User: My target is 6-carboxy-5,6,7,8-tetrahydropterin synthase from Actinomycetes: MTHSVTVRHNFETAHRLPHLPGKCTSLHGHSWWTEVTVEAPKLAAGLVVEFGPFKRALRQWIDTHLDHGVMLGPNDPLLPVLRSFDCKAYEVTGWPTVENVAALLADMAAGVLRDLVRAPGARVTRVHLAETHVNAATWIAS

My starting design is a 66-residue minibinder: RRRRRDDDDGEEEEEEKEELLEKLEMLLELFEEVREDERKYGDPERDRVVFEIMRHAFETALERLS

The two are predicted to dock like this:
């Protein structure tokens, strides 16, 4: 038996994919929505993890690093430029595609979870990230 | 006494201003690129956060140059 809980967060963030032709080359923004799922084989005190602390930690990270900011690849020359003007700019390993950002959020959420009280064996198993209401990526744990 | 040497302070300020102006040139190139894409693709939801970021960047630059 596996128990599962999911939390949702949004952020308003620009990105660019200059290696792709067309609309993605230039800096552009989306209203992103993410769902983060934690699973555990057994409950502790009836919980997989407390929603409050988990949601607050995820929200704080997103507000600090992504919300009202920009995601850029590690060699993008815009990154030091925007940072020099006190703009929120986050370096994403690889290109900031919806797939790579979903994986980033999964890694961040796993780190947050490790610092919280949680059920034995609780782990992040799924991150869904919607770039638009029609385009999304899902990261699934191995 | 080192603290009172205007020539050293002025040289550092001039180098910082030159770097700032170079970065402003990159911002202006980015702004023109975004404007051109806005005309071609016409999606205000895509561009709202970009213009907020650009406005903040330009306001910050103007503050430092004044």
């Amino acid at each position: 038996m596996t128990h599962s809980v999911t939390v949702r967060h949004n952020f308003e963030t620009a990105h660019r994919l200059p290696h792709l032709p067309g609309k993605c080359t230039s800096l552009h923004g989306h209203s992103w929505w993410t769902e983060v799922t934690v699973e555990a084989p057994k409950l502790a005190a009836g919980l997989v993890v407390e929603f409050g602390p988990f949601k607050r930690a995820l929200r704080q990270w997103i507000d600090t690093h992504l919300d009202h900011g920009v995601m850029l690849g590690p060699n993008d020359p815009l990154l030091p430029v925007l940072r020099s003007f006190d703009c929120k700019a986050y370096e994403v390993t690889g290109w900031p595609t919806v797939e790579n950002v979903a994986a980033l959020l999964a890694d961040m959420a796993a780190g947050v979870l490790r610092d919280l009280v949680r059920a034995p064996g609780a782990r992040v198993t799924r991150v869904h990230l919607a770039e638009t209401h029609v385009n999304a990526a899902t990261w699934i744990a191995s | 006494r080192r603290r009172r040497r205007d020539d050293d302070d002025g040289e550092e300020e001039e180098e910082e201003k030159e770097e700032l102006l170079e970065k402003l040139e990159m911002l202006l190139e980015l702004f023109e690129e975004v404007r051109e894409d806005e005309r071609k693709y016409g999606d205000p939801e895509r561009d709202r956060v970009v213009f907020e970021i650009m406005r903040h960047a330009f306001e910050t630059a103007l503050e430092r140059l004044s």

Where does it sit?

Reply: Two binder helices cover a largely hydrophobic surface that includes the target's Leu27 and a helix carrying Leu78, Val81 and Phe85. Around it lie polar target residues such as Glu12, Lys23, Ser26, His68 and Asp86. All structures and binding effects discussed here are computed, and none is measured.

User: With Leu24→Ile, Tyr41→Lys and Ala57→Leu together, is the binder predicted to hold onto the target as well as before?

Reply: No, it is predicted to hold on far less well, so the starting design stays. Originally, binder Ala57 rests against target Phe85, binder Leu24 grazes that ring, and binder Tyr41 lies against target Lys23. The variant cannot be placed reliably. Crowding at the ring and repulsion between lysines are both plausible, but this design cannot separate them.

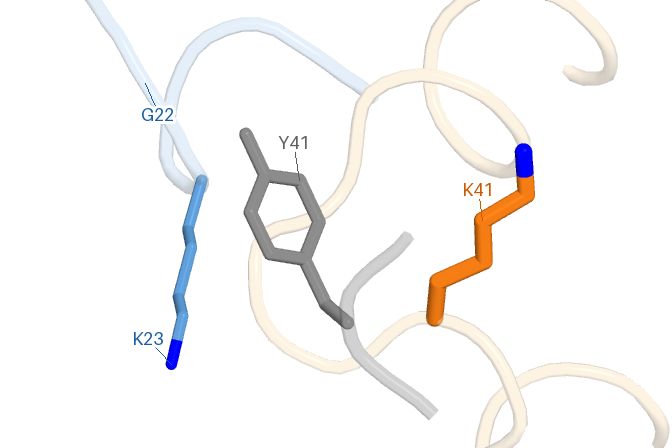
Tyr41→Lys overlaid on the earlier pose near target Gly22 and Lys23, with the old side chain gray, the new one orange and target residues blue. The close-ups each come from a single predicted structure, whose polar contacts are dashed; the text counts only contacts that most of the models share.

User: Should I expect Lys23→Arg in the binder to leave binding intact, or change it?

Reply: Expect it to stay intact. Both side chains lie against target Val81, Ser84 and Phe85. Arginine adds a hydrogen bond to the backbone of target Pro80 without a clear benefit, so either long, positive side chain seems to serve. The lysine stays.

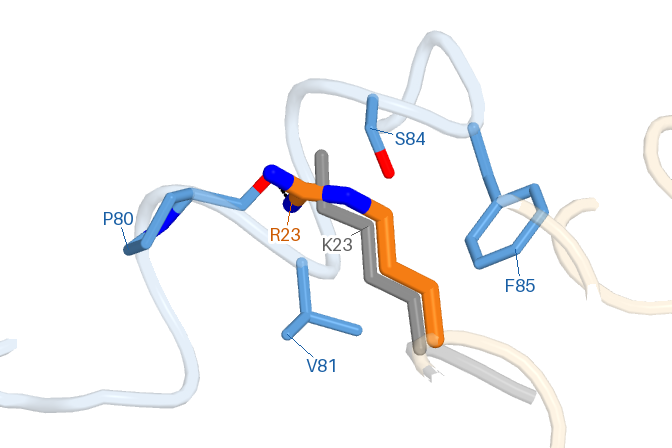
Binder Lys23→Arg with target Pro80, Val81, Ser84 and Phe85.

User: Is predicted binding lower or higher after Thr60→Arg?

Reply: Higher, by the prediction, making this the best design so far. Threonine touches target Phe85 and hydrogen bonds to its backbone. Arginine gives up that bond but lies against both Phe85 and Asp86 of the target. Its longer reach, and perhaps its positive charge near an acid, may explain the gain.

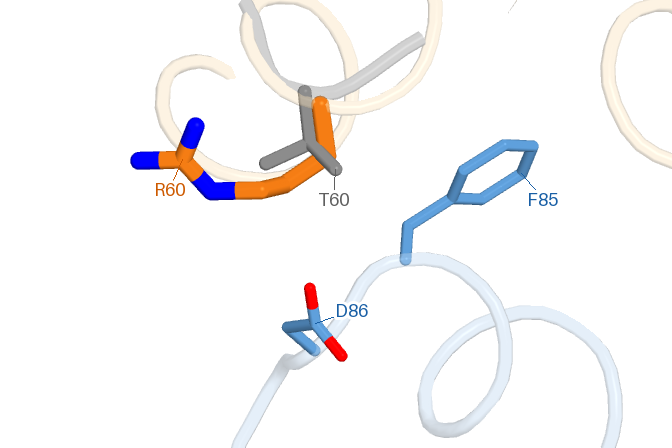
Thr60→Arg with target Phe85 and Asp86.

User: My colleague expects Leu27→Glu in the binder to bind more poorly than the best design so far. Is that true?

Reply: Yes, predicted binding is far poorer, and the leucine is kept. It nestles against target Val81 and Phe85, whereas the glutamate variant has no dependable placement. Burying a charge against these hydrophobic side chains probably costs too much, since they cannot replace the water it sheds.

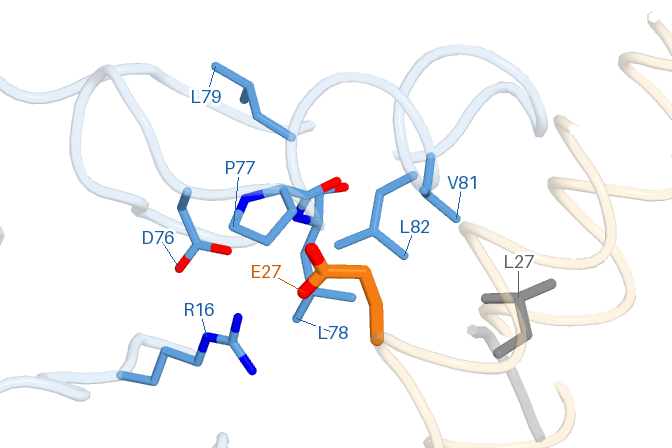
Binder Leu27→Glu overlaid on the earlier pose, with target Arg16, Asp76, Pro77, Leu78, Leu79, Val81 and Leu82.

User: Is the Arg48→Tyr variant predicted to be the better binder?

Reply: No, it is predicted to be worse. Arginine forms a salt bridge with target Glu12, while the uncharged tyrosine finds no lasting partner. Packing also shifts elsewhere, but losing the charge pair is the simplest explanation. The binder keeps Arg48.

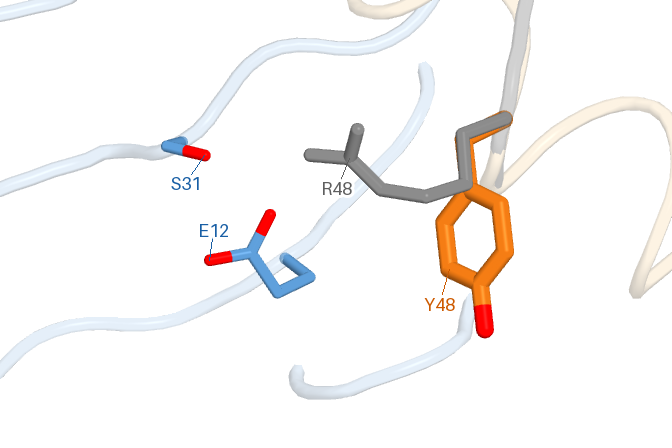
Arg48→Tyr with target Glu12 and Ser31.

User: Quick question: does Glu33→Arg improve predicted binding?

Reply: No, modelled binding gets worse, so the glutamate remains. It hydrogen bonds to target Ser26. Arginine loses that bond and brings a positive charge close to target Arg16, where the two probably repel each other.

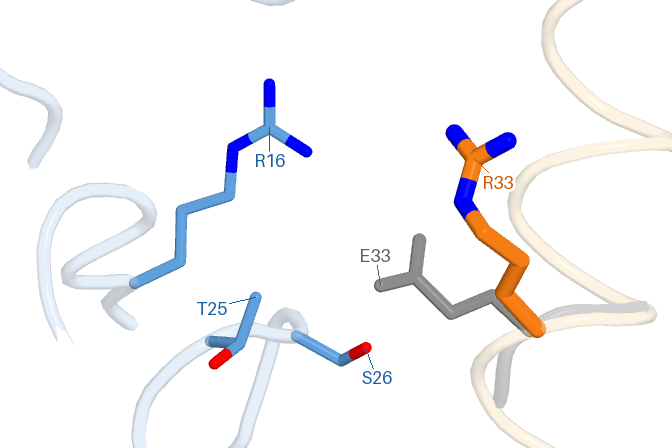
Glu33→Arg with target Arg16, Thr25 and Ser26.

User: Does the Ala61→Leu variant still hold on as well in the predictions?

Reply: No, it is predicted to hold on less well and is set aside. Alanine and leucine both touch target Phe85, so the extra bulk reaches no new partner. Binder Val49 also trades target Gly29 for Thr13, which may mean that leucine nudges the second helix.

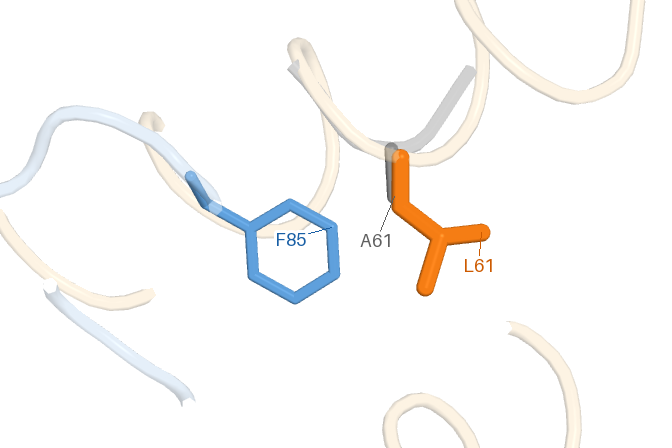
Ala61→Leu with target Phe85.

User: Should I expect Tyr41→Lys alone to leave binding intact, or change it?

Reply: Expect a change for the worse, so it is not adopted. Tyrosine lies against target Lys23, but the new lysine scarcely reaches it, plausibly because like charges keep apart. The drop is smaller than with the earlier triple mutation, suggesting that the other two mutations contributed there.

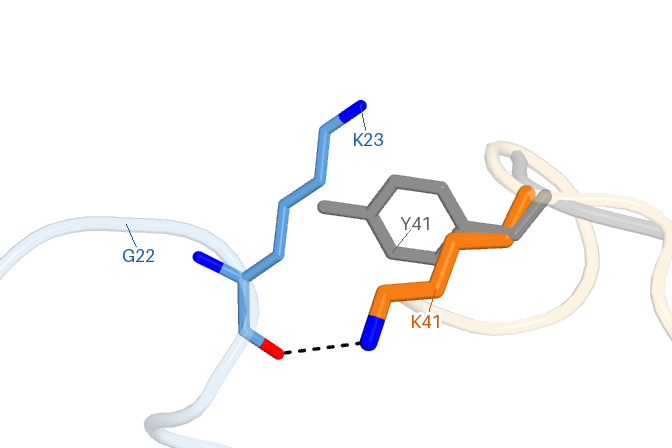
Tyr41→Lys with target Gly22 and Lys23.

User: Is computed binding lower or higher after Tyr41→His, His56→Arg and Ala61→Val together?

Reply: Neither; it is predicted to be essentially the same, and the set is not carried forward. Binder His41 still meets target Lys23, and binder Val61 meets target Phe85. Binder Arg56 keeps touching target Cys87 but lacks histidine's hydrogen bond to the backbone of target Asp86. Other contacts come and go, so gains and losses may cancel.

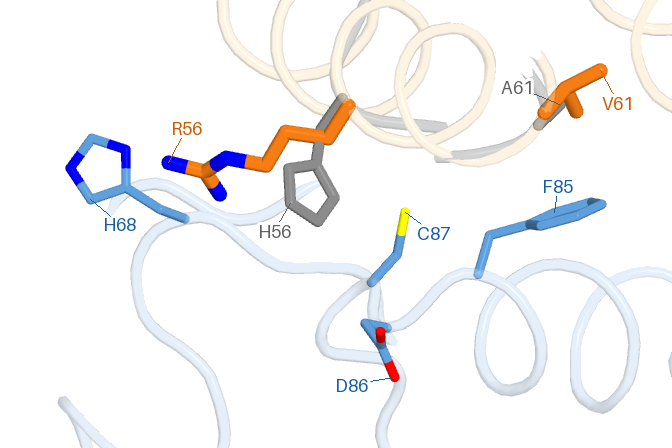
His56→Arg and Ala61→Val with target His68, Phe85, Asp86 and Cys87.

User: My colleague predicts that Met26→Ser binds more poorly than the best design so far. What is your opinion?

Reply: The prediction agrees with your colleague, and methionine stays. It spans target Pro77 and Val81, while serine reaches only Val81. A short, polar side chain probably leaves too much of this hydrophobic patch uncovered.

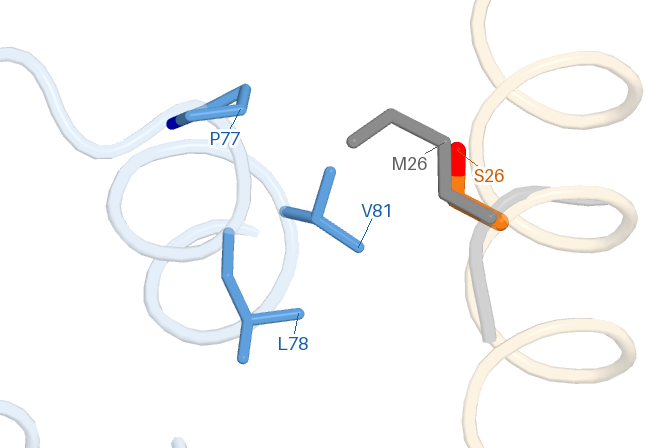
Met26→Ser with target Pro77, Leu78 and Val81.

User: Is the Ala61→Tyr variant predicted to be the better binder here?

Reply: No, it is predicted to be far worse and is dropped. Tyrosine touches target Phe85 just as alanine does, so the contacts alone don't explain it. Taken with the leucine result, it suggests limited room, with a large ring harder still to accommodate.

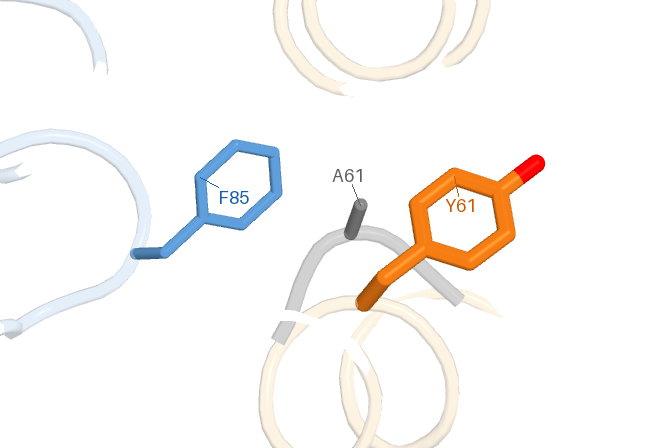
Ala61→Tyr with target Phe85.

User: Briefly, does Tyr41→His alone improve modelled binding?

Reply: Yes, predicted binding goes up, and His41 joins Arg60 in the best design so far. Histidine keeps the contact with target Lys23, and a compact, mostly neutral ring may suit that neighbour. The contacts don't account for the gain, though: binder Leu27 loses target Val81, and binder Asp37 loses its hydrogen bond to target Ser26. The two mutations that accompanied this one earlier apparently offset its benefit.

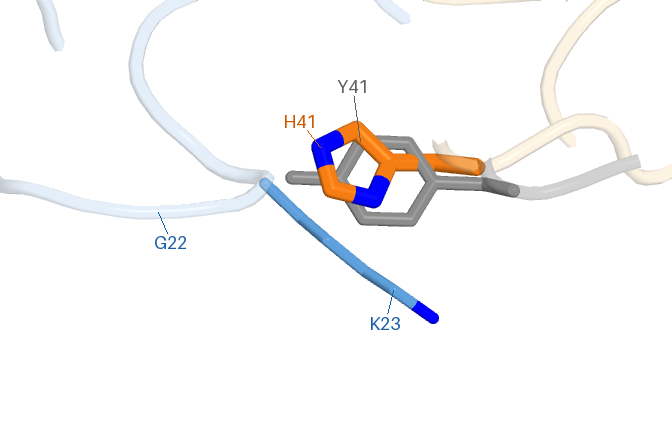
Tyr41→His with target Gly22 and Lys23.

User: With Leu30→Val, Val50→Pro and Ala61→Val, is the binder expected to hold on as well as before?

Reply: Yes, and it is predicted to hold on even better, so all three enter the best design so far. Binder Val30 keeps target Leu27 and Leu78, and binder Val61 keeps target Phe85. Binder Pro50 retains target Leu27 and His28 and adds Ala14 and Gly29.

Proline often disrupts helices but can be tolerated near their start, and here its ring may fit the target closely. Binder Met26, Leu27 and Val34 also gain hydrophobic contacts, while some contacts elsewhere disappear. No single mutation can take the credit.

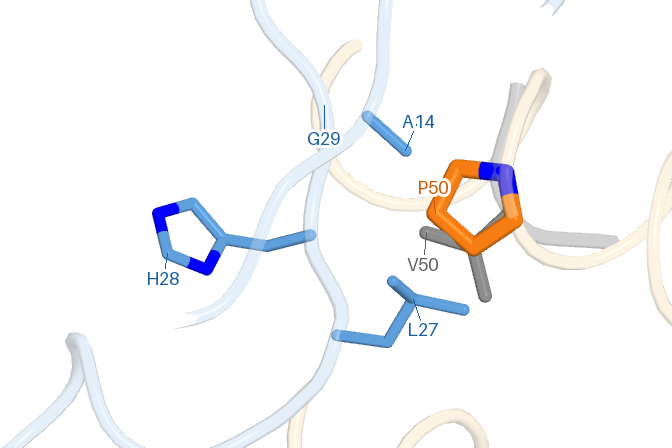
Val50→Pro with target Ala14, Leu27, His28 and Gly29.

User: Should I expect Leu20→Ile to preserve binding, or change it?

Reply: Expect a large change for the worse, so leucine is retained. It rests on target Phe85, while the isoleucine variant yields no trustworthy bound arrangement. The two are the same size, but isoleucine branches closer to the backbone, which may spoil the fit against the ring or strain the helix.

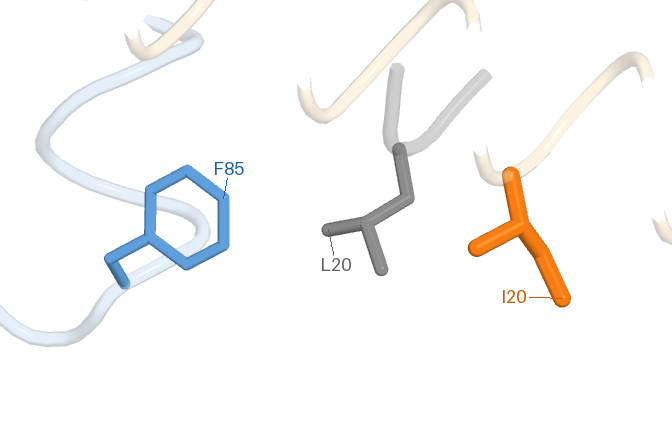
Leu20→Ile overlaid on the earlier pose, with target Phe85.

User: Is modelled binding lower or higher after Glu59→Ser?

Reply: Neither; the prediction is about the same, and the glutamate stays. Neither side chain has a persistent target contact, which probably explains the tolerance. Binder Asp37 regains its hydrogen bond to target Ser26 with no evident benefit.

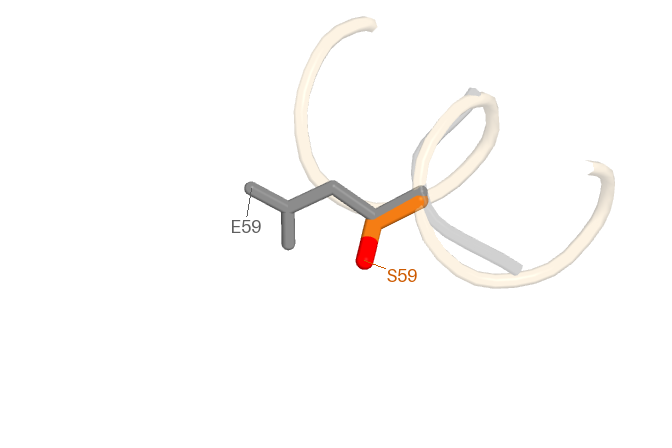
Glu59→Ser, with no target residue close enough to be drawn.

User: Is it true, as my colleague thinks, that Glu38→Val has poorer predicted binding than the best design so far?

Reply: Yes, it is predicted to bind more poorly and is left out. Neither residue makes steady contact with the target, so the interface offers no explanation. Valine favors helices less than glutamate does, so the cost may lie within the binder.

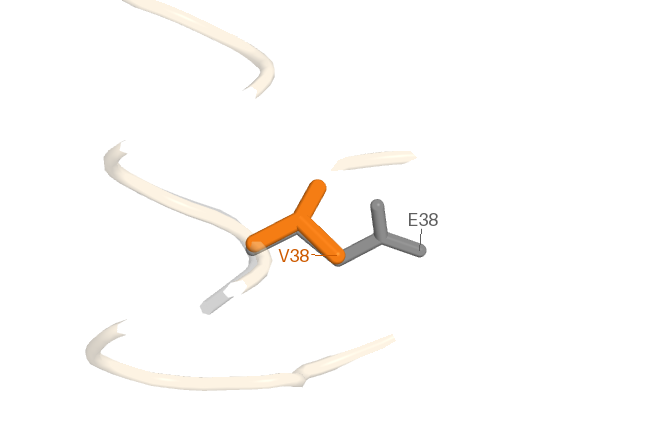
Glu38→Val, with no target residue near enough to be shown.

User: Is the variant with binder Leu27→Val predicted to bind better?

Reply: No, it is predicted to be far worse, and leucine stays. Leucine bridges target Val81 and Phe85, but with valine the binder's position becomes uncertain. Since glutamate also fares badly, this spot seems to need leucine's reach and shape as well as its hydrophobicity.

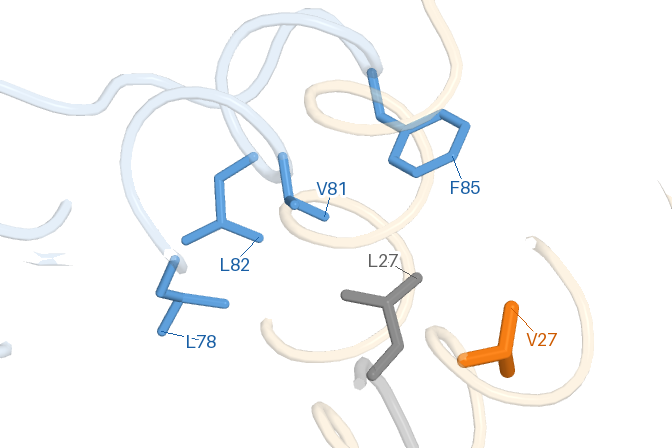
Binder Leu27→Val overlaid on the earlier pose, with target Leu78, Val81, Leu82 and Phe85.

User: Quick question: does Met26→Leu raise predicted binding?

Reply: No, computed binding is far worse, so methionine is kept. In the best design so far it covers target Pro77, Leu78 and Val81, whereas leucine touches only Leu78. Together with the serine result, this suggests that a long, flexible, unbranched chain is needed to span the patch.

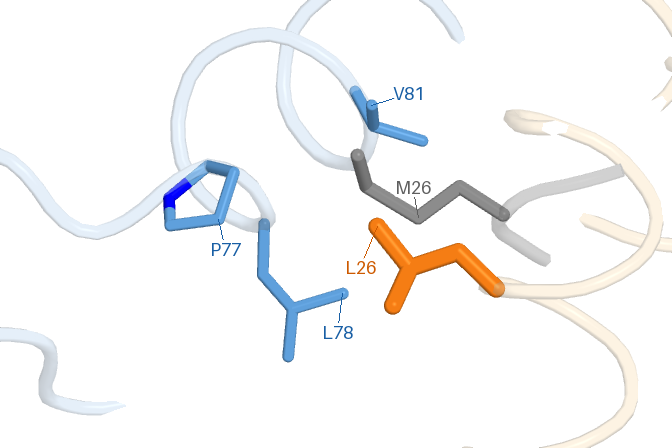
Met26→Leu with target Pro77, Leu78 and Val81.

User: Which design is best overall?

Reply: The one carrying Leu30→Val, Tyr41→His, Val50→Pro, Thr60→Arg and Ala61→Val. It is predicted to bind far better than the starting design, and its interface is modelled with confidence.

Its sequence is: RRRRRDDDDGEEEEEEKEELLEKLEMLLEVFEEVREDERKHGDPERDRVPFEIMRHAFERVLERLS

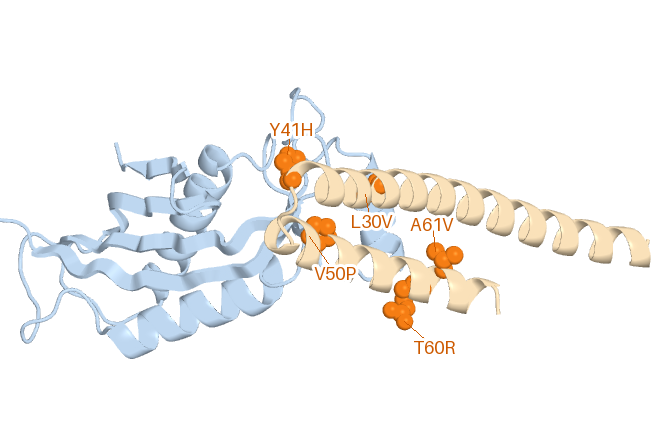
The whole final complex, with the target pale blue, the binder pale orange and side chains that differ from the start as orange spheres.

User: What does this target want from a binder?

Reply: The predictions favor closely fitted hydrophobic packing on the target helix that runs from Pro77 to Phe85. Binder Leu20, Met26 and Leu27 appear central, as even conservative replacements fare far worse. On the binder's second helix, the predictions favor arginine over threonine at 60 and a small side chain, alanine or valine, at 61, both against target Phe85.

Around target Leu27 and His28, the favored design has compact nonpolar residues, binder Val30 and Pro50, though their support comes only as a set with Val61.

At the polar edges, the predictions favor complementary charges: binder Arg48 pairs with target Glu12, and binder Glu33 with target Arg16 in the final model. Beside target Lys23, they favor a mostly neutral ring at binder position 41, with histidine ahead of tyrosine.

They argue against placing like charges together, putting a charge on the hydrophobic patch, adding bulk at binder position 61, and shortening or rebranching its side chains at 20, 26 and 27. Even positions without steady target contact call for care, since the binder tolerates serine at 59 but loses predicted binding with valine at 38.